Side-chain swaps in a nanobody against a protein E-like domain

A tryptophan, flanked by a histidine and an asparagine, sits in a loop of the target, a surface-adhesin protein E-like domain-containing protein from Pseudomonadota. The binder is a nanobody modelled against this site. Every structure and binding outcome here is a computed prediction, and none is a measurement.

Target sequence: MNMQPLRLLTVLLLAGALARPAAAQIETVPMKGLGNEWVKGLQLRGNMDWEWIETYPEQVYFVTRQEATREGDIVTMWMRIEYKEARRPGPHLSALSQDEWDCANRRRSTRGVFFFHWNNLQDDDPEHSTNPLRNWEKIEPGTLGETLFNFACSLKPMQAVVEPAPVARP

Starting nanobody: EVQLVESGGGLVQPGGSLTLSCAASGFTVSDSPAAWYRQAPGKKRELVAYITSSGITDYMKSVKGRFTISRDNAKNSVYLQMNSLRAEDTAVYYCAARESDKVNPYWGQGTLVTVSS

Numbering is sequential along each chain and follows no antibody scheme. The target's tryptophan is Trp118, and the nanobody meets it with Pro33, Arg98 and Pro105, from its binding loops CDR1 and CDR3. In the nanobody framework, Tyr37 hydrogen-bonds to target His117 and Trp118, while Lys44 and Arg45 form salt bridges with target Asp125 and Asp124, respectively.

All swaps are in the nanobody. Each design is compared with the reference, the best design so far, beginning with the starting sequence.

What does p.Asp58Ser do in CDR2?

Prediction: The swap is harmless, and the reference stays. Aspartate only grazes target Arg88, and serine grazes target Arg88, Gly90 and Pro91. Nanobody Tyr50 gains a contact with target Trp118, but neither short side chain at position 58 engages the target firmly.

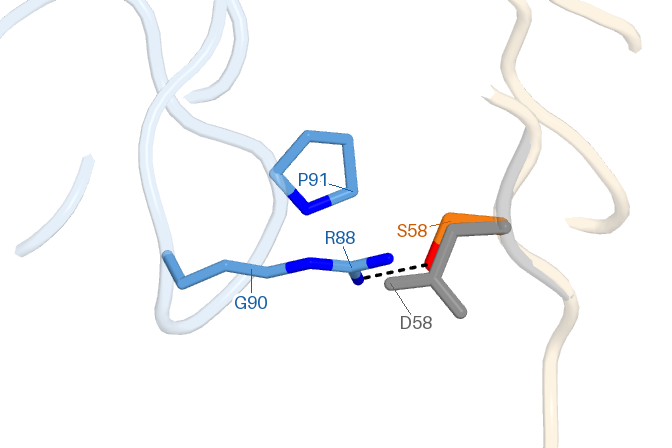
The p.Asp58Ser swap by target Arg88, Gly90 and Pro91, with the old binder laid onto the new pose, the old side chain gray, the new one orange and target residues blue. Dashes in these pictures mark polar contacts in a single prediction; a bond that most other predictions lack is treated as absent in the text.

How does p.Ile56Asp, also in CDR2, fare?

Prediction: Computed binding holds steady, and the swap is not kept. Both side chains lie at the edge of contact with target Arg88. An aspartate could pair with an arginine, but no salt bridge appears in the model.

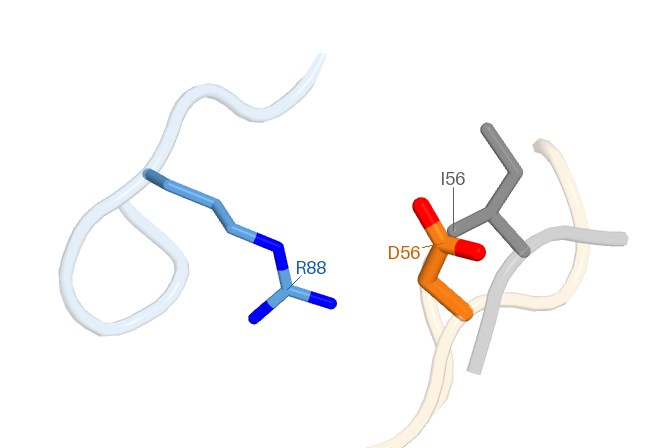
The p.Ile56Asp swap beside target Arg88.

What happens with p.Asp58Trp?

Prediction: The design scores above the reference and replaces it. Where aspartate only brushed target Arg88, tryptophan rests against target Pro91, and nanobody Ala96 now meets target Trp118. Aromatic faces pack well on proline rings. Since serine made no difference, the gain probably comes from adding the ring rather than removing the charge.

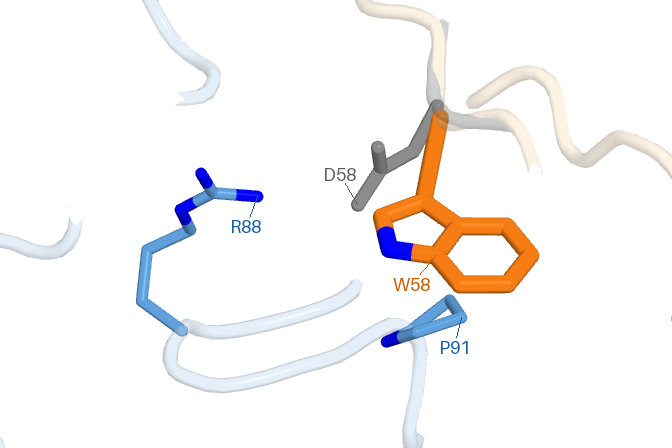
The p.Asp58Trp swap by target Arg88 and Pro91, with the old binder laid onto the new pose.

What comes of p.Ser53Leu/p.Val103Gly, which changes CDR2 and CDR3 together?

Prediction: Computed binding goes up, and both swaps join Trp58 in the reference. Leu53 gives up serine's side-chain hydrogen bond to target Glu85, keeps the backbone one and leans on target Lys84. Gly103 trades valine's packing against target Trp38, Gly41 and Asn119 for a backbone-to-backbone hydrogen bond with Gly41.

Elsewhere, nanobody Thr52 and Ser54 gain hydrogen bonds to target Glu85, and nanobody Ala35 reaches target Trp118. Nanobody Lys44 stops packing against target Asp125, and nanobody Asn104 loses its bond to target Gln122. This design alone cannot divide the credit between the swaps.

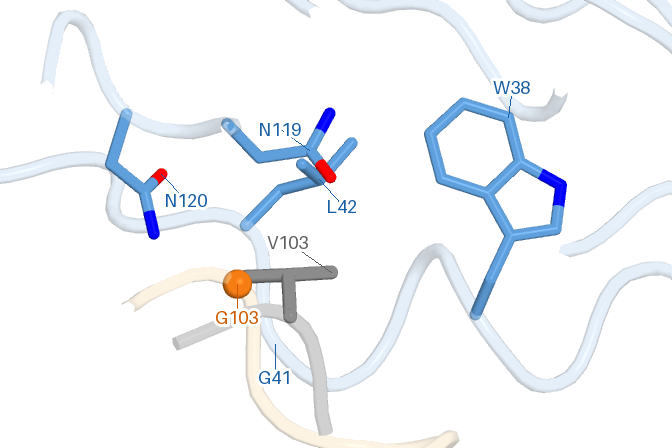
The p.Val103Gly swap among target Trp38, Gly41, Leu42, Asn119 and Asn120.

What is the effect of p.Pro33Tyr in CDR1?

Prediction: Computed binding goes down sharply. Proline sits against target Leu93 and Trp118. Tyrosine keeps both and adds packing and a hydrogen bond with target His117, but nanobody Leu53 and Ser54 lose their backbone bonds to target Glu85, and Leu53 leaves target Lys84. The larger ring may wedge CDR2 away.

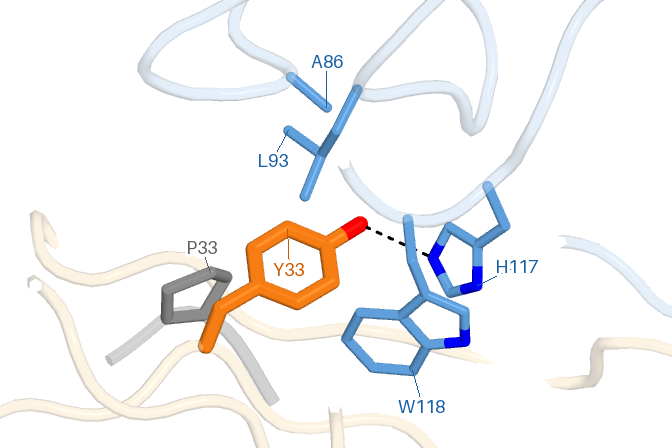
The p.Pro33Tyr swap with target Ala86, Leu93, His117 and Trp118.

How does p.Ala96Val, at the base of CDR3, compare?

Prediction: It scores far below the reference. Either residue touches target Trp118, but with valine, nanobody Trp58 loses a hydrogen bond to the backbone of target Gly90. Nanobody Gly103 also loses its bond to target Gly41, and nanobody Asn104 its packing with target Gln122. There seems to be little room for a branched side chain here.

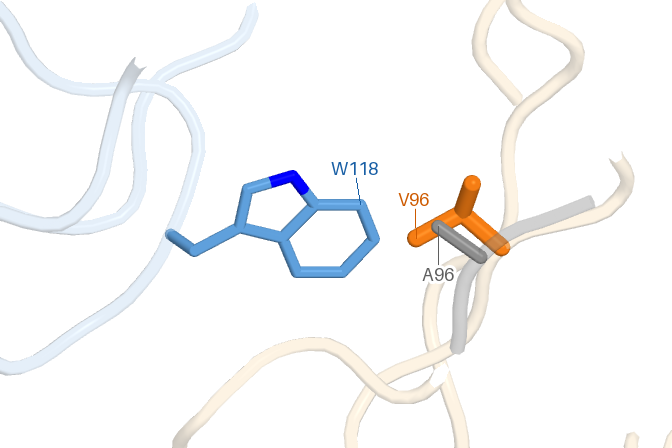
The p.Ala96Val swap next to target Trp118.

What follows from p.Pro105Glu in CDR3?

Prediction: The swap is expected to be very harmful. Proline lies against target Trp118 and Gln122, whereas the glutamate design cannot be placed reliably, leaving its contacts unknown. A flexible, charged side chain is plausibly a poor substitute for a rigid, nonpolar ring beside tryptophan.

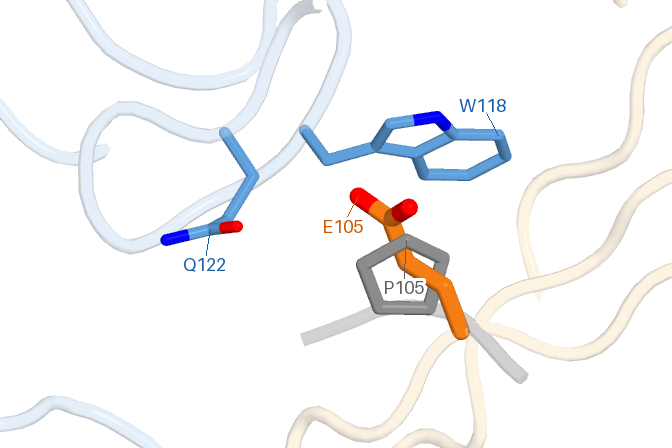
The p.Pro105Glu swap with target Trp118 and Gln122.

What does p.Asp101Tyr do in the same loop?

Prediction: Computed binding falls a long way. Asp101 packs against target Lys40 and shares a backbone hydrogen bond with target Gly41. Tyrosine only skims these residues and target Glu37, the pose shifts, and nanobody Trp58 loses its bond to target Gly90. A short acidic residue may suit this lysine-bearing helix better than a bulky ring.

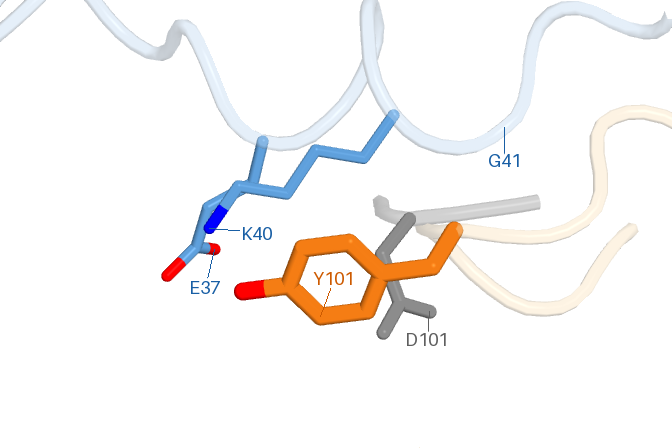
The p.Asp101Tyr swap near target Glu37, Lys40 and Gly41.

How does p.Leu53Phe fare in CDR2?

Prediction: It scores level with the reference, so leucine stays. Phenylalanine lies against target Lys84 and Glu85 but lacks leucine's backbone bond to Glu85. The bond from nanobody Trp58 to target Gly90 also goes, as does the contact of nanobody Pro105 with target Gln122. The added packing may offset these losses.

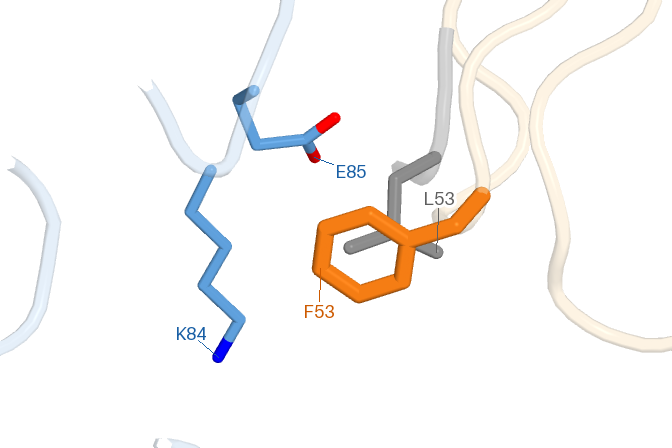
The p.Leu53Phe swap beside target Lys84 and Glu85.

And what about p.Leu53Trp?

Prediction: Computed binding is about unchanged, and leucine again stays. Tryptophan exchanges the contact with target Lys84 for packing and a side-chain hydrogen bond with target Glu85. Nanobody Tyr50 leaves target Ala86, nanobody Ser54 loses its backbone bond to target Glu85, and nanobody Trp58 its bond to target Gly90. Position 53 appears to accept various large side chains.

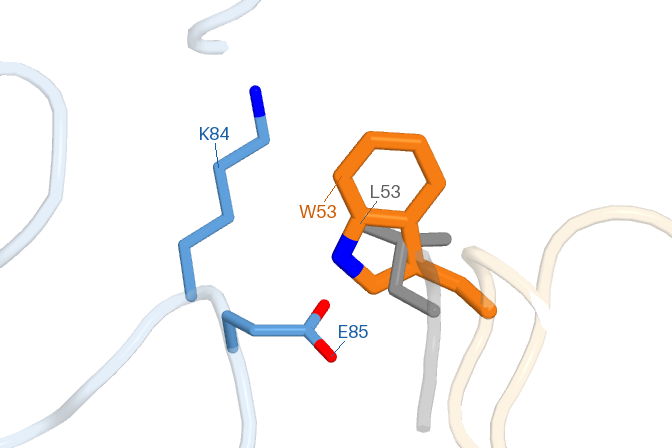
The p.Leu53Trp swap beside target Lys84 and Glu85.

What happens with p.Gly103Thr in CDR3?

Prediction: Computed binding goes down. Threonine touches target Gly41 and Leu42 and hydrogen-bonds to target Asn120 and the Gly41 backbone, while nanobody Asn104 gains a bond to target Gln122. However, nanobody positions 101 and 103 lose their backbone-to-backbone bonds with Gly41, nanobody Trp58 its bond to target Gly90, and nanobody Pro105 its contact with Gln122. A side chain here may keep CDR3 from settling close to the helix.

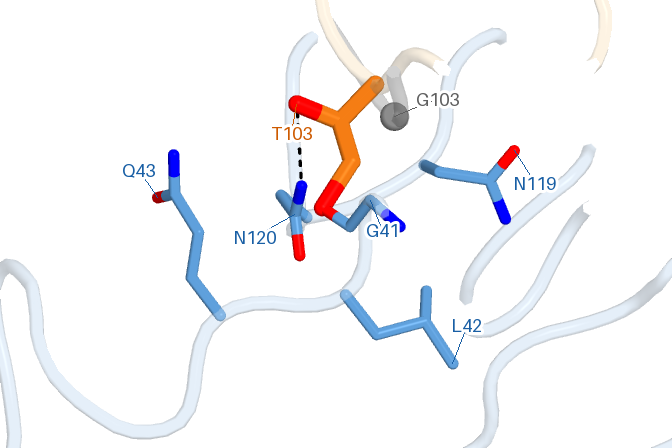
The p.Gly103Thr swap among target Gly41, Leu42, Gln43, Asn119 and Asn120.

What is the effect of p.Ser100Thr, nearby in CDR3?

Prediction: The swap is harmless but is not carried forward. Serine only brushes target Glu37 and Trp38, and threonine only Trp38, suggesting a peripheral position. Nanobody Pro105 loses its contact with target Gln122 at no evident cost.

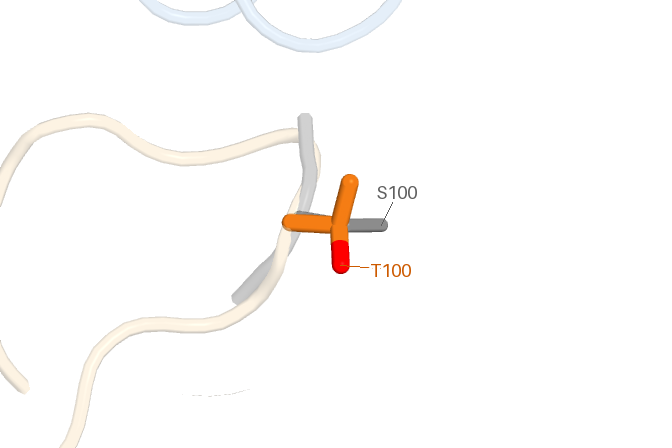
The p.Ser100Thr swap, with no target residue near enough to draw.

What comes of p.Ser54Val in CDR2?

Prediction: The design scores far below the reference. Serine hydrogen-bonds to target Glu85 through both backbone and hydroxyl. With valine the pose shifts, taking position 54 to target Met79, Leu148 and Arg108, and the nanobody's bonds to target Gly90 and Gly41 disappear. Valine has no hydroxyl to offer a carboxylate, so the swap probably removes an anchor.

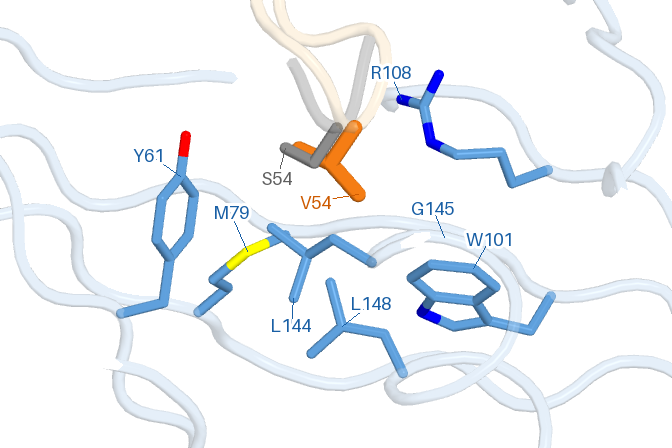
The p.Ser54Val swap with target residues including Met79, Arg108 and Leu148, the old binder laid onto the new pose.

How does p.Gly103Val, which restores the starting residue, compare?

Prediction: The swap is expected to be harmful. Valine regains its packing with target Trp38, Gly41 and Asn119 in place of glycine's backbone bond, and nanobody Asn104 bonds to target Gln122 again. Nanobody Leu53 and Trp58 lose their bonds to target Glu85 and Gly90, and nanobody Ala96 leaves target Trp118. Because Leu53 is retained, this isolates a benefit of glycine in the earlier pair. Both branched replacements score below it, which suggests a need for small size or flexibility.

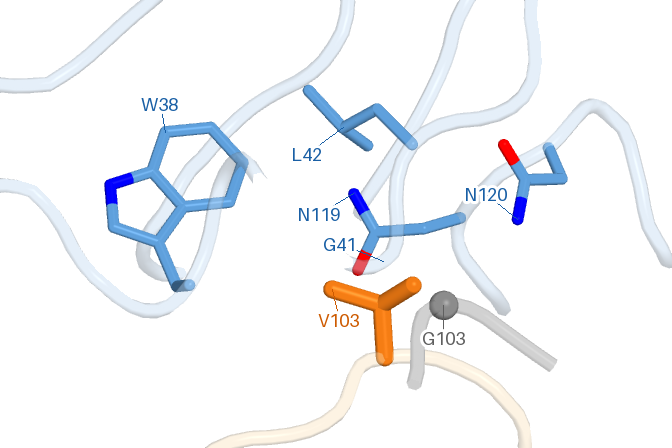
The p.Gly103Val swap among target Trp38, Gly41, Leu42, Asn119 and Asn120.

What does p.Arg98Leu do in CDR3?

Prediction: Computed binding drops steeply. Arginine lies against target Trp118 and hydrogen-bonds to target Asn119. The leucine design yields no trustworthy placement to inspect, but it probably suffers from losing arginine's reach and flat, hydrogen-bonding tip.

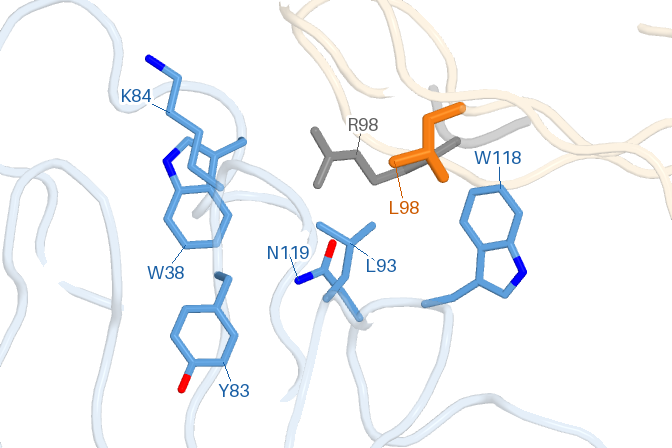
The p.Arg98Leu swap laid onto the earlier design's pose, with target residues including Lys84, Trp118 and Asn119.

What follows from p.Lys102Gly in the same loop?

Prediction: The swap is expected to be helpful, and the design becomes the reference. Lysine only grazes target Gly41, and glycine grazes target Trp38 and Gly41. Nanobody Gly103 even loses its backbone bond to Gly41, so the contacts do not explain the gain. Greater backbone freedom is one possibility.

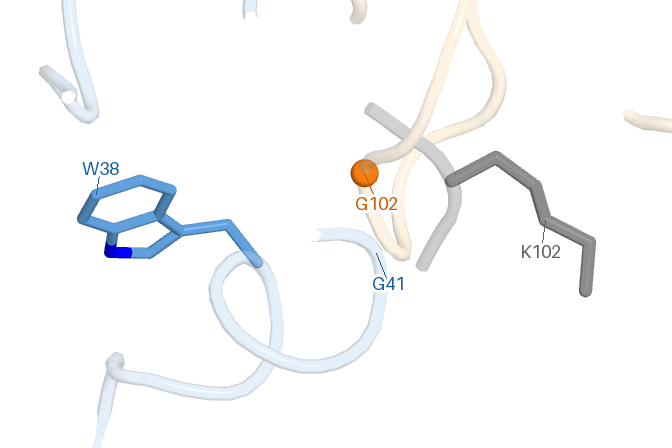
The p.Lys102Gly swap near target Trp38 and Gly41.

The best design overall carries p.Ser53Leu/p.Asp58Trp/p.Lys102Gly/p.Val103Gly. Its computed binding is far above that of the starting nanobody, and its interface is modelled with confidence.

Final nanobody: EVQLVESGGGLVQPGGSLTLSCAASGFTVSDSPAAWYRQAPGKKRELVAYITLSGITWYMKSVKGRFTISRDNAKNSVYLQMNSLRAEDTAVYYCAARESDGGNPYWGQGTLVTVSS

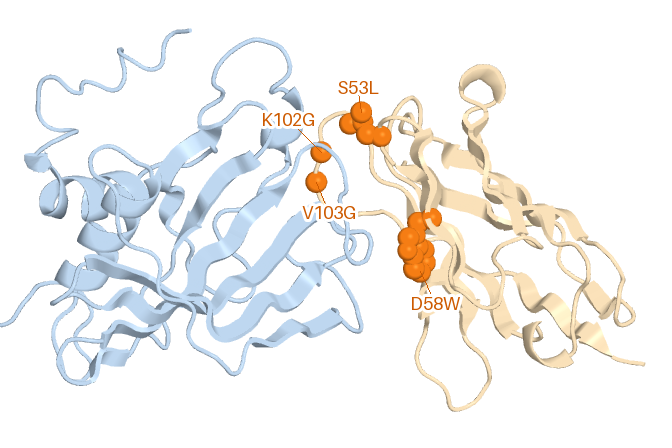
The whole final complex, with the target pale blue, the nanobody pale orange and the side chains that differ from the start as orange spheres.

The predictions favor a binder that fits closely around target Trp118, with prolines at nanobody positions 33 and 105, a small alanine at 96 and an arginine at 98 that also reaches target Asn119. Nanobody Tyr37 and Arg45 keep their polar contacts with this target loop, though no swap tests them.

In CDR2, they favor a serine at 54 to hydrogen-bond with target Glu85 and a tryptophan at 58 to cover target Pro91. In CDR3, they favor aspartate at 101 followed by glycines at 102 and 103, next to target Gly41. Nanobody positions 53, 56 and 100 tolerate the alternatives tried.

They argue against extra bulk at nanobody positions 33, 96 and 101, branched side chains at 103, glutamate at 105, and nonpolar replacements for Ser54 or Arg98. A side chain that adds contacts of its own can still lower predicted binding, so each swap is best judged across the whole interface.